User: How can a small helical protein grip a surface where arginines and glutamates lie among aromatic rings, so that covering the rings also means accommodating the charges? That is the problem at this site on bacterial D,D-heptose 1,7-bisphosphate phosphatase.

The target: MKRPVVFLDRDGTINEEVGYLNHLSRFRLLPRAAEGIRLLKEAGFAVVVITNQSGIARGFFPKTLVEEVHALMQELLAREGATLDGIYYCPHHPDEGCYCRKPRPGLVERAAQELGLDLCRAYVVGDRFTDLQLAKNINAKGVLVLTGYGRGEHLYYLPRLGLKPDLVAEDLFEAAQKIISHENLNR

The starting 68-residue minibinder: QTIEDKIEDDLEEYGVELDEDTIKNIIYKTRQKEVEKAGRELSIDEEFKLFGKVRDVFYEVLAEFLDQ

Predicted starting complex, target first:
Amino acid sequence: MKRPVVFLDRDGTINEEVGYLNHLSRFRLLPRAAEGIRLLKEAGFAVVVITNQSGIARGFFPKTLVEEVHALMQELLAREGATLDGIYYCPHHPDEGCYCRKPRPGLVERAAQELGLDLCRAYVVGDRFTDLQLAKNINAKGVLVLTGYGRGEHLYYLPRLGLKPDLVAEDLFEAAQKIISHENLNR
Amino acid sequence: QTIEDKIEDDLEEYGVELDEDTIKNIIYKTRQKEVEKAGRELSIDEEFKLFGKVRDVFYEVLAEFLDQ
């Protein structure tokens, strides 16, 4: 049976947003991020990371650094009892016109196929307008976290786009609580 | 350098273009405010947090630009 799924952005949602994360020492989990992931997993959701990493194509860091960051992320999450079902990233420059860069759905489609996910019960959690556009593009619920870029996006940019999140949360832990409640009420 | 690069790339996603000297000046002033508050050079932790402070200033600039 296919599992419901939460797709997570990485920077500004799971870890502190520092601009281009070009060294392992700059990776830090946000408060309560691991707790939020653990809560979603305990509630039966698959939890999958979808992240744009154009810094690779722009020459700011190698692909191998991104993979090392993802290994560190999984280790730090595991120390707090949190696990991920998958991690998918787009290495391309925005100008390349690839299908995998958010808000295009390529990474979501690949994850759903590889992991057997129920996209009819999907949420996208992120701190940027592109995450909400991704949710819309795949008919998922969009959840804006106010960490990272999220508060600025919420206050200054989303209203101008006419783009309204289905849920707003202070951080990933609150997002997890709201997703679980939302899913229970709509079952 | 990475702060400037990220801000330029972010502004491009919003369809906003600011000249390079304006971006550099805002970053410089924001850093100087933090150095003055600390009374010394910024620690590694304070450097990690500098991006967020710069980003917040650019949201205010973005809001003014989009209202025109």

Reply: The binder meets the target's loops and helices with its first and third helices. Structures and binding effects alike are computed by a model, not measured. Each step is compared with the running best, initially the starting design.

User: Could D45->E with K49->R boost the binder's affinity?

Reply: No, predicted binding stays about level. On binder helix 3, E45 keeps the salt bridge that D45 makes with target R28. R49 forms a salt bridge with target E16, which K49 only grazes. Exposed charge pairs compete with water, which may explain why the extra one brings no clear gain. Neither mutation is kept.

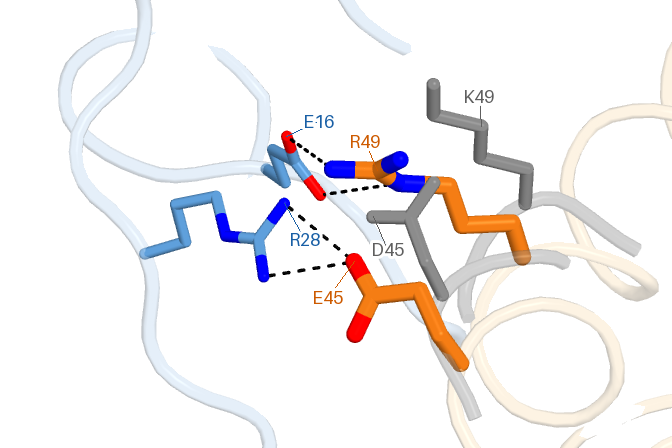
D45->E and K49->R beside target E16 and R28, with old side chains gray, new ones orange and target residues blue. Throughout, dashed lines are the polar contacts of just the one model drawn; the description keeps to bonds found in a majority of the models.

User: How do F48->L and F51->I alter the way the binder recognises the target?

Reply: Predicted recognition worsens sharply. On helix 3, L48 retains the packing against target R26 and R28 and adds V18. But where F51 spreads across target E17, V18, G19 and Y149, I51 reaches only V18. Binder K6 and Y59 also lose contacts with target Y149. Losing the broad ring at 51 is a plausible cause, though the pair leaves that unproven. Both are dropped.

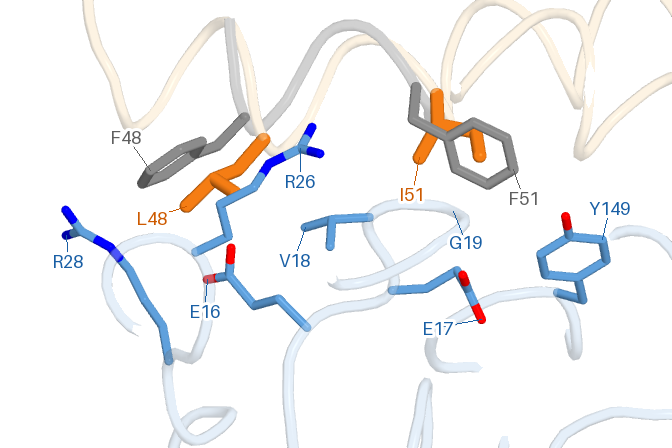
F48->L and F51->I with target E17, V18, G19, R26, R28 and Y149.

User: Do K6->A and D9->E strengthen binding?

Reply: No, binding is predicted to get much weaker. On helix 1, E9 keeps the aspartate's contacts with target Y20 and R58, adding a hydrogen bond to S54 and a salt bridge to R101. A6 still rests against target G19 and Y20 and removes a positive charge near R128, but lacks the lysine's hydrogen bond to Y149. That bond may outweigh the apparent gains, or the longer acid may fit with strain. The starting design stays.

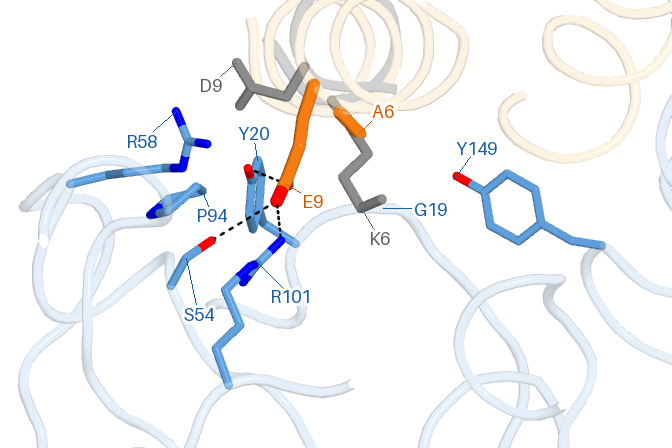
K6->A and D9->E with target G19, Y20, S54, R58, R101 and Y149.

User: Does F51->T with E60->K favour binding or disfavour it?

Reply: It strongly disfavours it in the model, and is discarded. On helix 3, K60 settles against target Y156, which E60 hardly reaches. The small T51, however, only brushes target V18 and G19, leaving E17 and Y149, and binder K6 again loses its bond to Y149. This also suggests that position 51 needs a large, flat side chain.

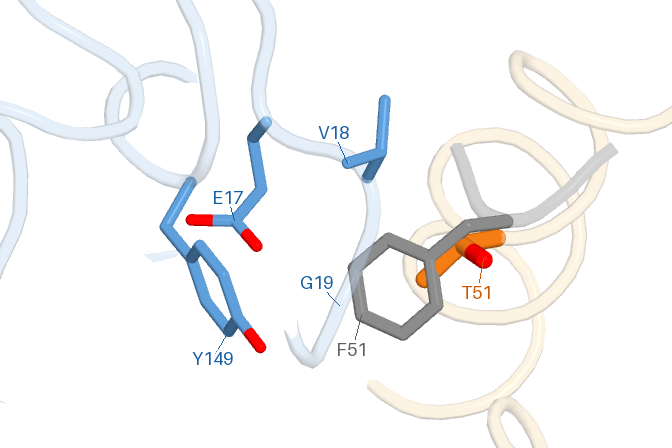
F51->T with target E17, V18, G19 and Y149.

User: Could I44->G with F58->M boost affinity?

Reply: Yes, the pair is expected to boost binding. Neither helix 3 position touches the target steadily, before or after. Elsewhere, binder F48 gains packing against target E16 and V18, and binder R55 against target G148. The effect may be indirect, with a smaller residue and a more flexible one letting the helix settle differently. Both mutations enter the running best.

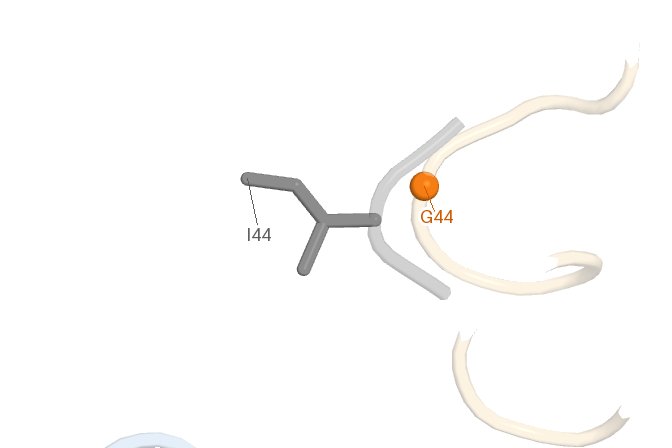
I44->G, with no target residue close enough to draw.

User: How do D9->F and F51->L change recognition?

Reply: Modelled recognition becomes far worse. F9 lies against target Y20, R58 and F60, but gives up the aspartate's hydrogen bond to Y20 and salt bridge with R58. L51 keeps only target V18 among the ring's partners, and binder F48 and Y59 lose contacts too. Either mutation could be responsible, since one removes polar pairing and the other shrinks a packing surface. Neither is kept.

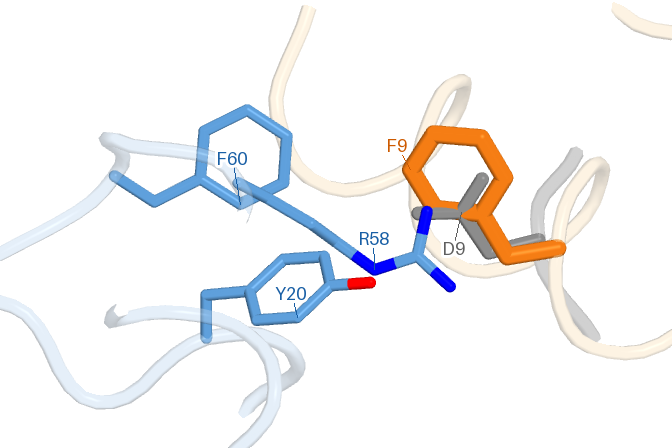
D9->F with target Y20, R58 and F60.

User: Does D45->S with Y59->G strengthen binding?

Reply: No, predicted binding is much weaker, and the model cannot place the variant reliably. In the running best, D45 pairs with target R28, while Y59, also on helix 3, packs against target Y149, G152, E153 and Y156 and hydrogen-bonds to E153 and the Y149 backbone. Serine lacks the charge, and glycine removes the ring and may loosen the helix. These are plausible costs, and the pair is dropped.

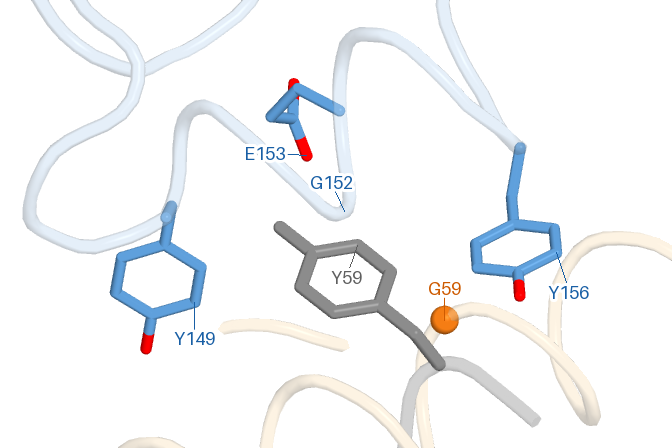
Y59->G with target Y149, G152, E153 and Y156.

User: Do E13->K and L66->I favour binding or disfavour it?

Reply: They are predicted to disfavour it heavily, leaving no dependable bound arrangement. E13 on helix 1 bridges target R101 and R128, so a lysine there would probably be repelled. L66, near the end of helix 3, lies against target Y157 and R160, where isoleucine's different branching might fit less well. The charge reversal seems the likelier cause. The running best stands.

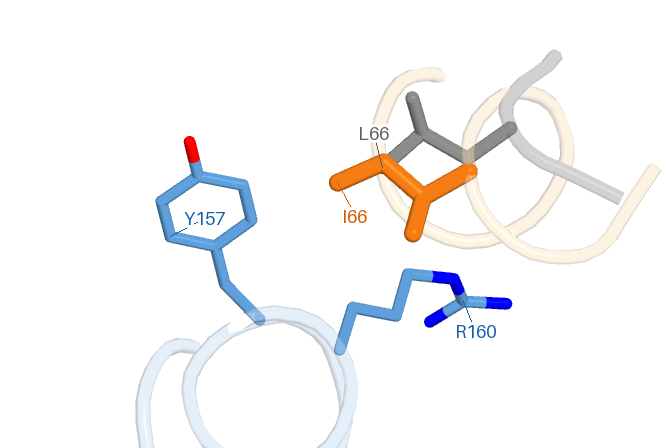
L66->I laid onto the earlier design's pose, with target Y157 and R160.

User: Could F48->K with Y59->K raise affinity?

Reply: No, computed binding falls steeply, and the new contacts are uncertain. Binder F48 covers target E16, V18, R26 and R28, so lysine would bring a positive charge close to arginines. At binder position 59, lysine could in principle pair with target E153, but would hardly reproduce the tyrosine's flat contact with G152 and Y156. Neither mutation goes forward.

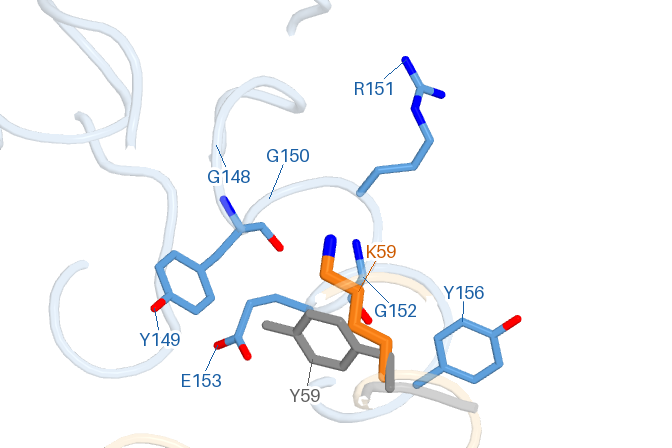
Y59->K laid onto the earlier design's pose, with target Y149, G152, E153 and Y156.

User: What do D45->Q and Y59->E do to recognition?

Reply: It worsens greatly in the prediction, which finds no trustworthy placement. Neutral Q45 cannot replace the salt bridge to target R28. E59 removes the ring and would put an acid beside target E153, the tyrosine's hydrogen-bond partner. Both are discarded. The Y59 replacements all suggest that its ring matters, although each comes with another mutation.

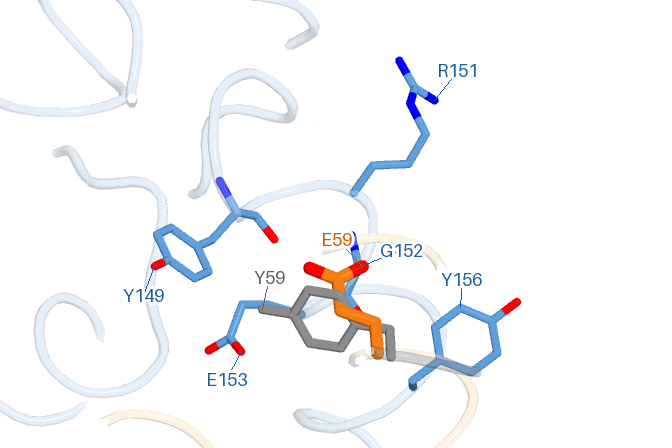
Y59->E laid onto the earlier design's pose, with target Y149, G152, E153 and Y156.

User: Do T2->L and E60->I strengthen binding?

Reply: Yes, they strengthen predicted binding. At the start of helix 1, T2 only skims target Y20, N22 and R26, whereas L2 packs against target Y20, N22 and F60. On helix 3, I60 lightly touches target Y156, where E60 has no steady contact. Leucine covering the aromatic patch is the more visible explanation, but the contributions are not separated. Both join the running best.

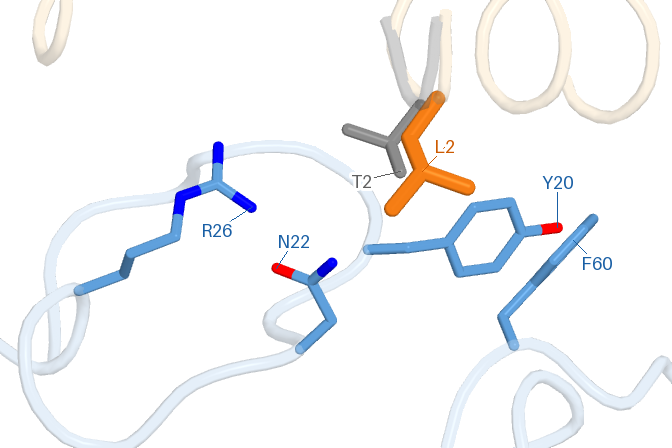
T2->L with target Y20, N22, R26 and F60.

User: Does T22->S with V35->E favour binding or disfavour it?

Reply: Neither, it seems from the prediction. Both positions lie on binder helix 2, and neither the old nor the new side chains make lasting contact with the target, which fits the level outcome. The running best is unchanged.

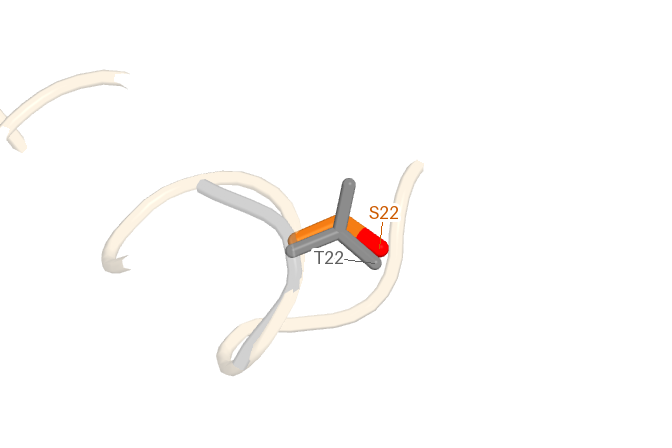
T22->S, with no target residue close enough to draw.

User: Could K6->M with E13->Y boost affinity?

Reply: No, binding is expected to drop sharply, and no reliable complex emerges. Methionine might preserve the lysine's packing against target G19 and Y20, but hardly its hydrogen bond to Y149. Tyrosine lacks the charge with which E13 holds target R101 and R128. As with the earlier mutations at these positions, lost polar pairing is a reasonable explanation. Both are dropped.

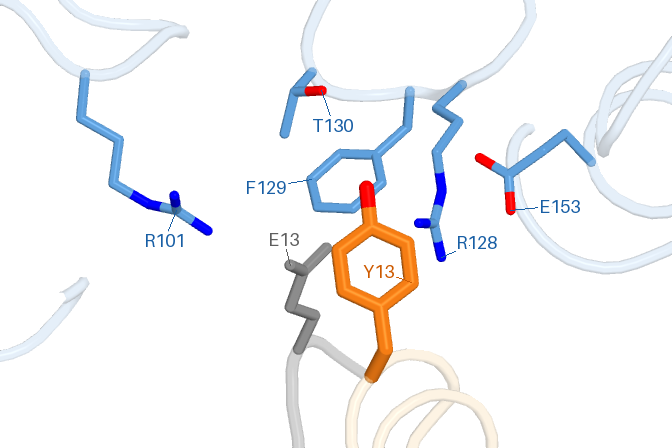
E13->Y with target R101, R128, F129, T130 and E153.

User: How do E8->R, K29->E, Q32->L and F48->Q together alter recognition?

Reply: Predicted recognition improves. Q48 keeps the phenylalanine's packing against target V18, R26 and R28, and its amide hydrogen-bonds to E16 and the R26 backbone. Binder K49 gains a salt bridge with target E16, while binder R55 loses its packing against target G148. Glutamine seems well suited to this polar patch. Position 8 on helix 1 and positions 29 and 32 on helix 2 have no steady target contact before or after, but may contribute through the fold. All four mutations are carried forward.

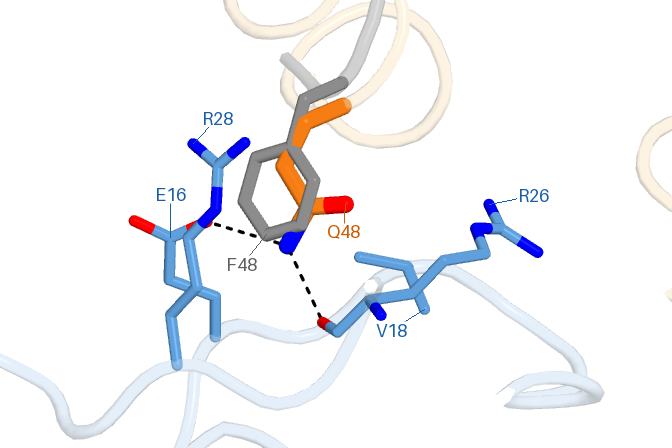
F48->Q with target E16, V18, R26 and R28.

User: Do I3->T and S43->N strengthen binding?

Reply: No, modelled binding stays about the same. Position 3 on helix 1 and position 43 in a binder loop have no stable target contact in either form. Binder R55 regains its packing against target G148, without evident benefit, and the pair is not kept.

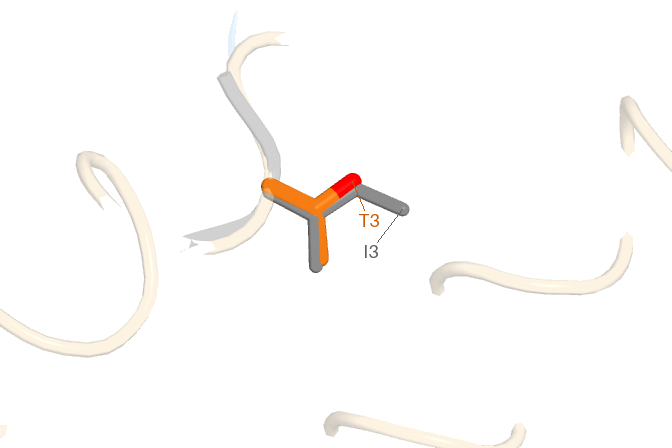
I3->T, with no target residue close enough to draw.

User: Which design is best overall, and what does this target want from a binder?

Reply: The best carries T2->L, E8->R, K29->E, Q32->L, I44->G, F48->Q, F58->M and E60->I. It is predicted to bind far better than the starting design, with a confidently modelled interface.

Its sequence: QLIEDKIRDDLEEYGVELDEDTIKNIIYETRLKEVEKAGRELSGDEEQKLFGKVRDVMYIVLAEFLDQ

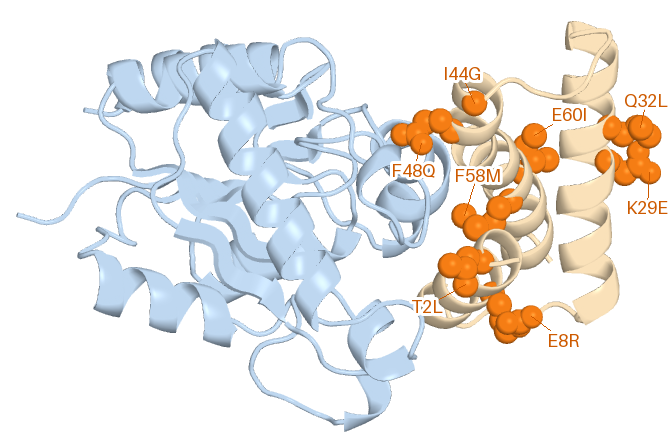
The whole final complex, with the target pale blue, the binder pale orange and side chains that differ from the start as orange spheres.

On helix 1, the predictions favour acids facing the target's arginines: binder D9 at R58, D10 at R128, and E13 at both R101 and R128. Nearby, nonpolar L2 covers target Y20 and F60, K6 hydrogen-bonds to target Y149, and the Y14 ring lies against target F129 and Y157.

On helix 3, they favour a broad ring at 51 spanning target E17 to G19 and Y149, and a tyrosine at 59 that combines packing with a hydrogen bond to target E153. Position 48 need not be aromatic, as glutamine both packs and hydrogen-bonds there. Binder D45 and D67 pair with target R28 and R160 respectively, and binder L66 rests against target Y157.

The predictions argue against shrinking the rings at 51 and 59, removing the acids at 9 and 13, or giving up the hydrogen bond from position 6. Because the mutations come in groups, these preferences are inferences, and those for unmutated positions rest on modelled contacts alone.